The target is a winged helix-turn-helix transcriptional regulator from Halobacteriales.

Target sequence: MPVERDPSDMDDWQETWHRVHDVLGHKWAFHVLRALADGDRGFNGLKDDLRVRSKALSARLSDLRCAGLVEREVEATTPPRTTYRLTEEGAEFVGALLRIEEMADVVPCGCGDDCETLSVADPPTCEC

Starting minibinder sequence: SPILDLVERLARESARRARREGITDVEALRYEALILLVVALALARRSGEDVTLREIFAAFNRAHRGMRVRFKPGAQ

Structure prediction before any mutation:
């Protein structure tokens, strides 16, 4: 008989990884999050900044809202204004992203780096 | 450290999946790696654990083999 899963189990984290990966596997998701780190934005402001088509931006915003990284607020102004902003979780995620980008590059394994722990007789594969 | 162990496991799985599925798009692999690293750092910050960026990068590099996180020149 299968047993109930503990929420703190690795399977719980694997589910979280899967959801985040599905949402953020597109570079546009990162670009949206980075733009919102500079301040709350309306849809047209994001579209102009990112130079992206409305359908693609709408899909990415929907995914980010579903993942809990972005929220939408409608102001009762005349006419009504819709703004997007980072949630607390979204801000923590973007903070980590900006810190990594400040400090490091993520690159294919290069000839000058040992990508595997091998015996001294085996050179690493070159060409990335 | 539970976070560093998790980084190694996820990085190894990501690399194995890329090889299994024949993924050769460097940009796609780069974004996947960035997502993993960002999630790891965000979790470290949220948990309050004293896990450094250097330790997270080292754990990734030890396990992924297809992509590598490299400090920019002048960074520690």
């Amino acid at each position: 008989m299968p047993v109930e899963r503990d929420p703190s189990d690795m399977d719980d984290w694997q589910e979280t990884w899967h959801r985040v990966h599905d949402v953020l596997g597109h570079k546009w998701a990162f670009h949206v999050l980075r733009a919102l780190a500079d301040g709350d934005r309306g849809f047209n402001g994001l579209k102009d900044d990112l130079r992206v088509r409305s359908k693609a931006l709408s899909a990415r915003l929907s995914d980010l809202r579903c993942a809990g990284l972005v929220e939408r607020e409608v102001e009762a102004t005349t006419p009504p204004r819709t703004t997007y902003r980072l949630t607390e979780e979204g801000a923590e995620f973007v903070g980590a992203l900006l810190r990594i980008e400040e400090m490091a590059d993520v690159v294919p394994c290069g000839c000058g780096d040992d990508c595997e722990t091998l015996s001294v007789a085996d050179p690493p594969t070159c060409e990335c | 450290s539970p976070i560093l162990d998790l980084v190694e496991r996820l990085a190894r799985e990501s690399a194995r999946r890329a090889r299994r599925e024949g993924i050769t798009d460097v940009e796609a692999l780069r974004y996947e790696a960035l997502i993993l690293l960002v999630v790891a750092l965000a979790l470290a910050r949220r948990s309050g654990e004293d896990v450094t960026l250097r330790e997270i990068f080292a754990a990734f590099n030890r396990a992924h083999r297809g992509m590598r996180v490299r400090f920019k020149p002048g960074a520690q």

All structures and binding changes here are computed, and none has been confirmed by measurement.

The first mutant brings Tyr31Asn and Arg68Gly into the parent, meaning the best binder so far. Binder Tyr31 rests against target Lys27 and Phe30, while Arg68 shares a backbone hydrogen bond with target Val107. Is this a gain or a loss for binding?

Result: A predicted loss, so the parent stays. Asn31 touches only Phe30, the Gly68 backbone bonds to target Cys109 instead, and the binder shifts. Removing a ring and making a strand more flexible could each contribute.

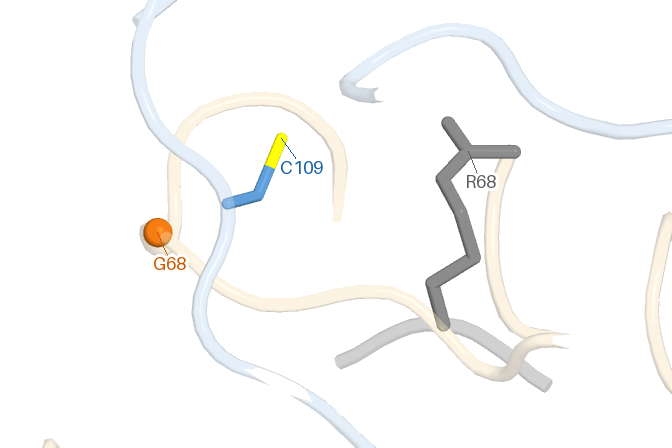
Arg68Gly beside target Cys109, with the old binder overlaid on the new pose, the old side chain gray, the new residue orange and the target blue. Dashes in these pictures mark polar contacts in a single prediction; some don't hold up in repeat predictions, and the text doesn't count them.

Binder Tyr31 lies against target Lys27 and Phe30, and loop residue Arg65 grazes target Cys109. After Tyr31Phe and Arg65Met, does binding go down?

Result: No, predicted binding stays level, and neither mutation is kept. Phe31 holds the same partners, and Met65 only brushes target Cys109 and Gly110. The tyrosine hydroxyl appears dispensable.

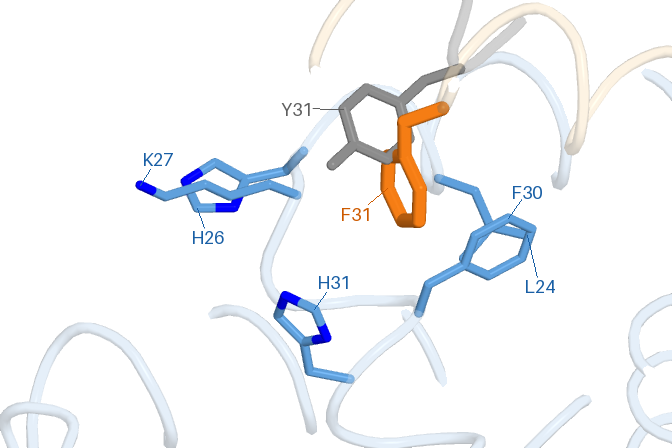
Tyr31Phe near target His26, Lys27 and Phe30.

Leu36, in the binder's second helix, leans on target Trp17. Which better describes the Leu36Tyr mutant: stronger than the parent, or weaker?

Result: Neither; it is predicted to bind equivalently, so leucine stays. Tyr36 still meets Trp17, and binder Tyr31 gains a hydrogen bond to the backbone of target His26. Leucine seemingly covers the tryptophan well enough.

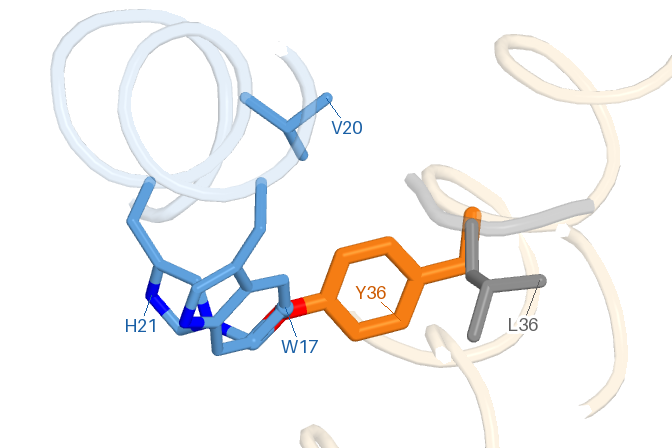
Leu36Tyr near target Trp17, Val20 and His21.

Val69, in the binder's strand, sits against target Val106. Would Val69Arg be a gain or a loss?

Result: A large predicted loss, and the mutant is dropped. It cannot be placed reliably on the target, so its contacts are unknown. A long, charged side chain at this nonpolar spot probably disrupts the pairing of the binder and target strands.

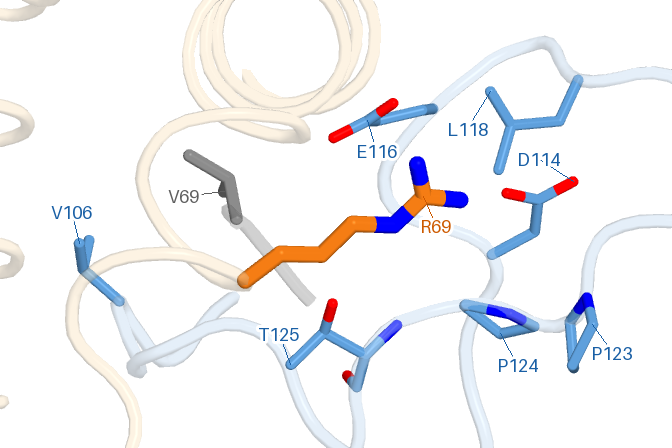
Val69Arg overlaid on the parent's pose, near target Val106, Leu118 and Pro123.

Ile35, in the binder's second helix, touches target Leu24 and Phe30. Binder loop residue Lys72 lies along target Glu102 to Asp105 and bonds to the backbones of Glu101 and Met103. Do Ile35Tyr and Lys72Met lower binding?

Result: No, computed binding holds steady, and the parent remains. Tyr35 additionally reaches target Val20, Phe93 and Leu97, while Met72 keeps the Met103 bond but loses Glu101 and Glu102. The mutations may offset each other, or each may matter little.

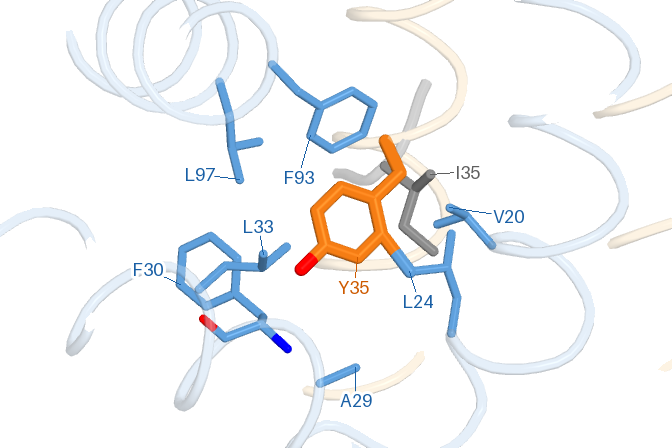
Ile35Tyr among target Val20, Leu24, Phe30, Phe93 and Leu97.

Ile35Ser puts a small polar residue where the binder meets target Leu24 and Phe30. Is this mutant stronger than the parent, or weaker?

Result: Much stronger in the prediction, and it becomes the parent. Ser35 retains only Leu24, but binder Ala42 now reaches target Phe93. A smaller side chain may let the helix settle more closely against the target.

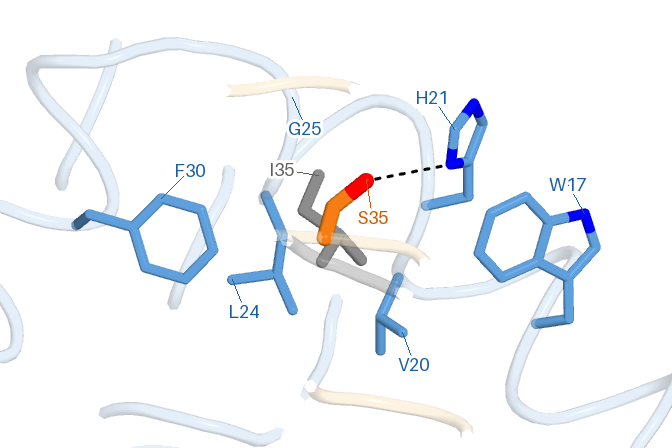
Ile35Ser near target Trp17, His21, Leu24 and Phe30.

Farther along that binder helix, Arg46 forms salt bridges with target Glu89 and Glu92. Is Arg46Tyr a gain or a loss?

Result: A computed loss, so arginine stays. Tyr46 makes only glancing contact with Glu92. The likely cause is that a neutral ring cannot replace a positive charge beside these acidic residues.

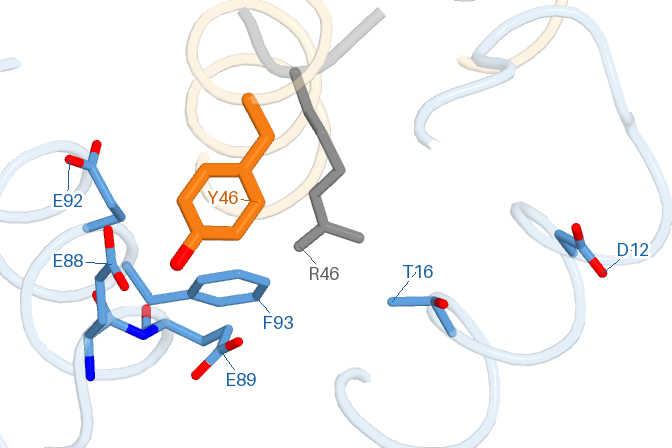
Arg46Tyr near target Glu89, Glu92 and Phe93.

Binder Ala33, in the second helix, scarcely reaches target Val106. Binder Arg68 bonds to the backbone of target Val107 and now also touches Cys109. Does binding fall with Ala33Leu and Arg68Ile?

Result: Yes, it is predicted to fall, and both are discarded. Leu33 meets Val106 more fully, and Ile68 keeps the backbone bond while touching Val107 and Cys109. These contacts do not explain the decline.

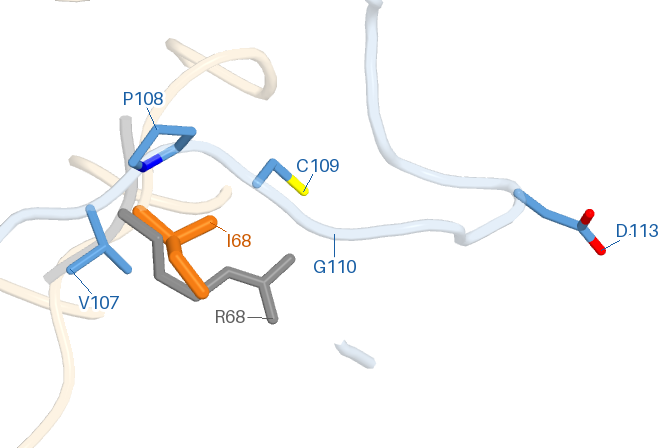
Arg68Ile near target Val107, Pro108 and Cys109.

Binder Ser35 contacts just Leu24 on the target. Does Ser35Met make a stronger binder or a weaker one?

Result: A weaker one, as modelled, so serine stays. Met35 spreads across target Trp17, Val20, His21, Leu24 and Phe30, but binder Val39 loses target Trp13, and binder Ala42 loses target Phe93. The longer side chain may prop the helix away.

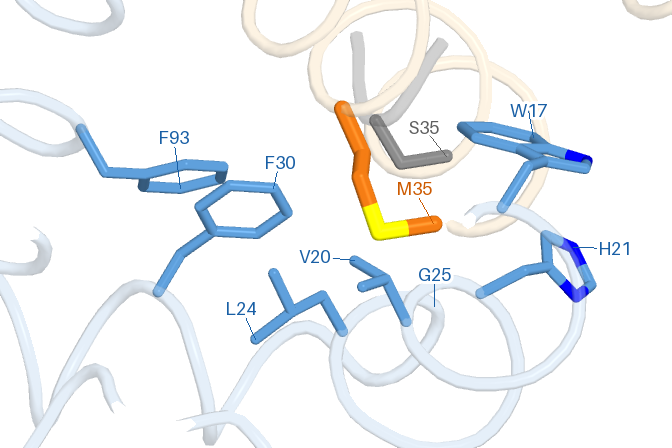
Ser35Met among target Trp17, Val20, His21, Leu24 and Phe30.

Ser35Phe replaces the same binder serine, beside target Leu24, with an aromatic ring. Is that a gain or a loss?

Result: A predicted loss, leaving the parent unchanged. Phe35 touches target Trp17, Val20, His21, Phe30 and Phe93, yet binder Ala42 again parts from Phe93. Bulk here seems to add local contact at the expense of the helix's overall fit.

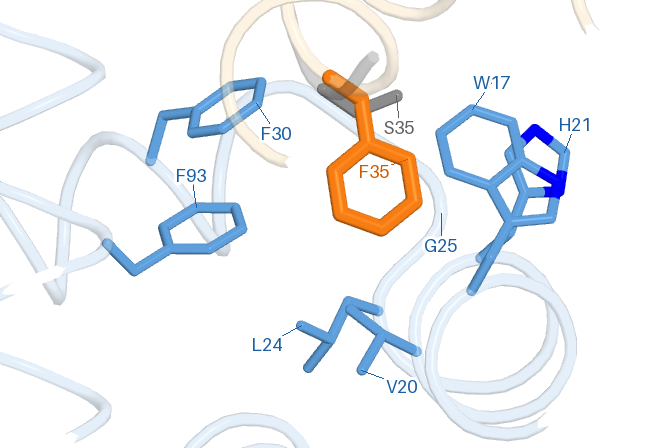
Ser35Phe among target Trp17, Val20, His21, Phe30 and Phe93.

Binder strand residue Arg70 pairs with the backbone of target Asp105 and touches Val107, while binder loop residue Ala75 meets target Met103. After Arg70Phe and Ala75Trp, does binding go down?

Result: Yes, computed binding goes down, and neither is kept. Phe70 adds target Val120, Asp122, Pro123 and Pro124, and Trp75 bonds to the backbone of target Glu102. However, the binder shifts, and its Leu41, Ala42 and Phe71 lose contacts. Accommodating one or both rings may pull it out of place.

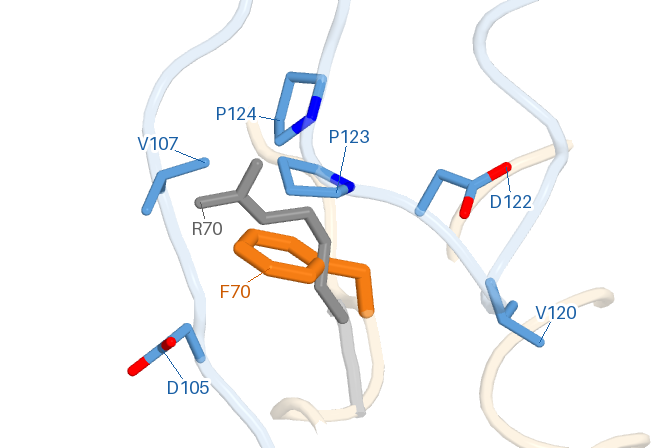
Arg70Phe near target Asp105, Val107, Val120 and Pro123.

Binder Arg65 lightly brushes target Cys109, and Phe71, in the binder's strand, rests on target Met103. Is the mutant with Arg65Ser and Phe71Leu stronger or weaker?

Result: Stronger, by prediction, and both mutations join the parent. The new residues keep the same partners. Elsewhere, binder Phe57 gains target Met103, and binder Pro2 and Ile3 reach target Trp13 as Val39 leaves it. Leucine may make room around Met103, but neither mutation can be credited alone.

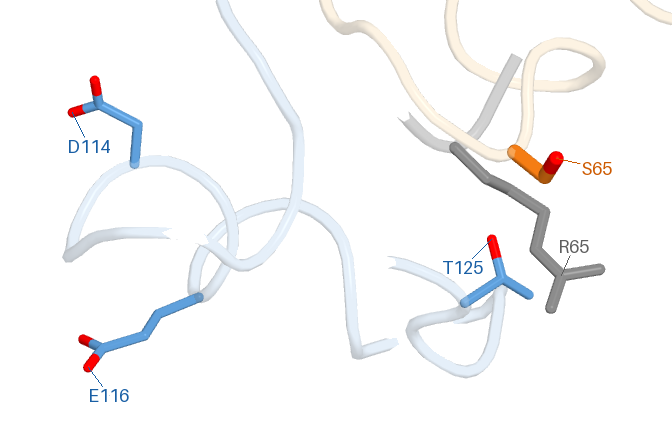
Arg65Ser with target Asp114, Glu116 and Thr125.

Binder Leu37, in the second helix, skims target Ile100 and Val106, while Leu53, in the third, lies against target Arg99, Ile100 and Met103. Are Leu37Met and Leu53Ile together a gain or a loss?

Result: A modelled loss, so both leucines stay. Each position keeps its partners, but binder Pro2 loses target Trp13, and binder Arg68 loses target Cys109. Altered side-chain shape may disturb how the helices sit, though the contacts give no clear cause.

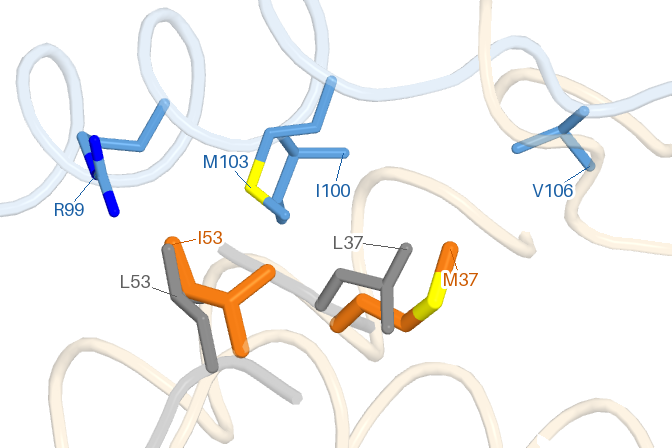
Leu53Ile and Leu37Met near target Arg99, Ile100, Met103 and Val106.

Binder Leu36 touches target Trp17. Binder Lys72 bonds to the backbones of target Glu101 and Met103 and lies along Met103 to Asp105. Do Leu36Phe and Lys72Tyr reduce binding?

Result: Yes, predicted binding drops, and the pair is set aside. Phe36 adds target His21, and Tyr72 trades the Glu101 bond for contact with target Glu102. Binder Pro2, Arg30 and Leu41 lose contacts while others form, suggesting that the added bulk forces a less favorable fit.

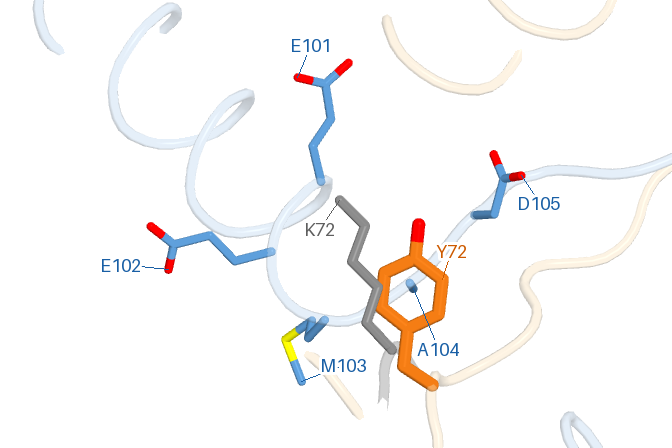
Lys72Tyr alongside target Glu101 through Asp105.

Leu36Ile moves the branch point of the binder side chain facing target Trp17. Is this mutant stronger than the parent, or weaker?

Result: Neither; its computed binding is equivalent, and the parent stands. Ile36 still meets Trp17, although binder Pro2 and Ile3 leave target Trp13. Either aliphatic shape appears to suit the tryptophan.

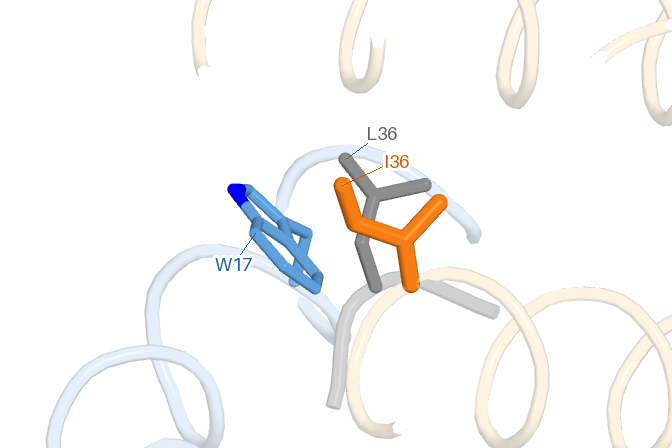
Leu36Ile beside target Trp17.

Lys72Met, this time alone, removes the charge from the binder residue that bonds to target Glu101 and Met103. Is it a gain or a loss?

Result: Seemingly neither; the prediction is a wash, and lysine stays. Met72 loses Glu101 but keeps the Met103 backbone bond, and binder Arg30 gains a salt bridge with target Asp105. The Glu101 bond may be dispensable, or the new bridge may compensate.

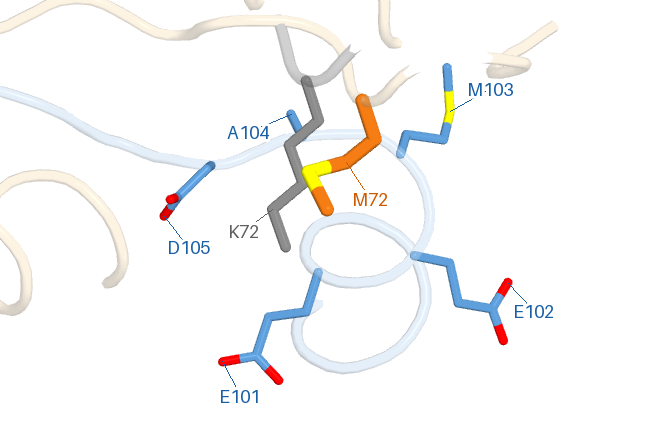
Lys72Met alongside target Glu101 through Asp105.

Val38, in the binder's second helix, sits among target Phe30, Phe93, Ala96 and Leu97. Does binding go down after Val38Leu?

Result: Yes, it is predicted to fall sharply, so valine stays. Leu38 gains target Ile100 but loses Phe30, while binder Leu41 and Ala42 separate from target Arg99 and Phe93, respectively. The pocket is probably too tight for even one extra carbon.

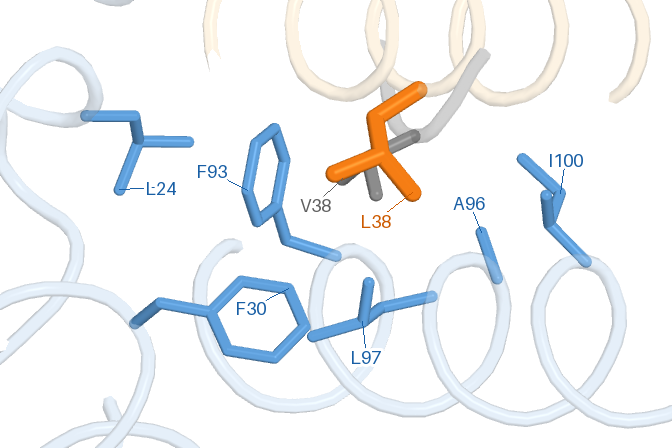
Val38Leu among target Phe30, Phe93, Ala96, Leu97 and Ile100.

Binder Tyr31 now touches target Gly25, Lys27 and Phe30, and binder Leu36 still meets target Trp17. Do Tyr31Arg and Leu36Ile give a stronger binder or a weaker one?

Result: A stronger one, as predicted, and both are kept. Arg31 gives up Phe30, stays against Gly25 and Lys27, and forms a hydrogen bond to the Gly25 backbone. Ile36 keeps Trp17. Since Leu36Ile alone is neutral, Arg31 is the likely source of the gain, perhaps through that bond, even though binder Glu27 loses its salt bridge with target Lys27.

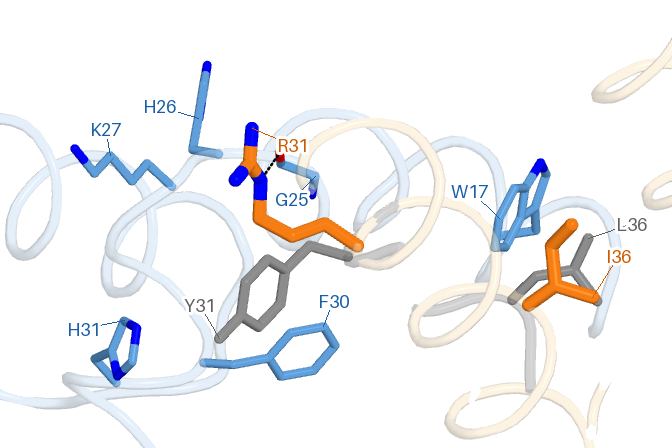
Tyr31Arg and Leu36Ile near target Trp17, Gly25, Lys27 and Phe30.

The best design overall carries Tyr31Arg, Ile35Ser, Leu36Ile, Arg65Ser and Phe71Leu, and is predicted to bind far better than the starting binder.

Final sequence: SPILDLVERLARESARRARREGITDVEALRREALSILVVALALARRSGEDVTLREIFAAFNRAHSGMRVRLKPGAQ

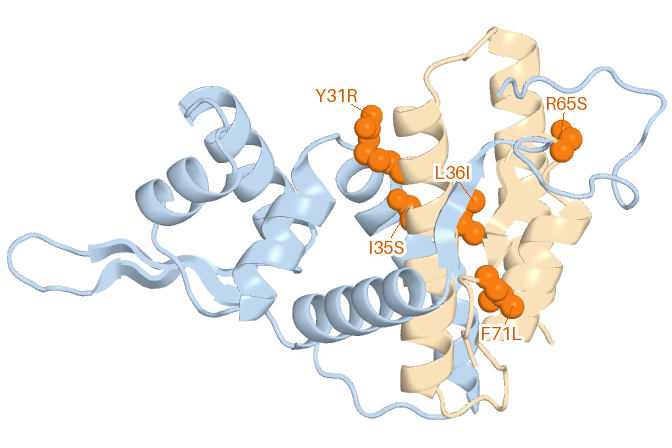
The final complex, with the target pale blue, the binder pale orange and side chains that differ from the start as orange spheres.

What does this target want from a binder?

The predictions favor a closely seated second helix. That means small serine at binder position 35, valine at 38 against target Phe30, Phe93 and Leu97, and a hydrophobic residue such as leucine or isoleucine at 36 against target Trp17. Arginine is favored at binder position 31, by the backbone of target Gly25, and at 46, opposite target Glu89 and Glu92.

They also favor backbone pairing of binder residues 66, 68, 70 and 72 with the target stretch from Met103 to Cys109, with nonpolar valine retained at binder position 69. Binder Ser65 and Leu71 are supported as a pair.

They disfavor arginine at binder position 69, extra bulk at 35 or 38, and loss of the charge at 46. Larger side chains often touch more of this target without improving predicted binding, so the fit of the whole binder seems to matter more than the reach of any one residue.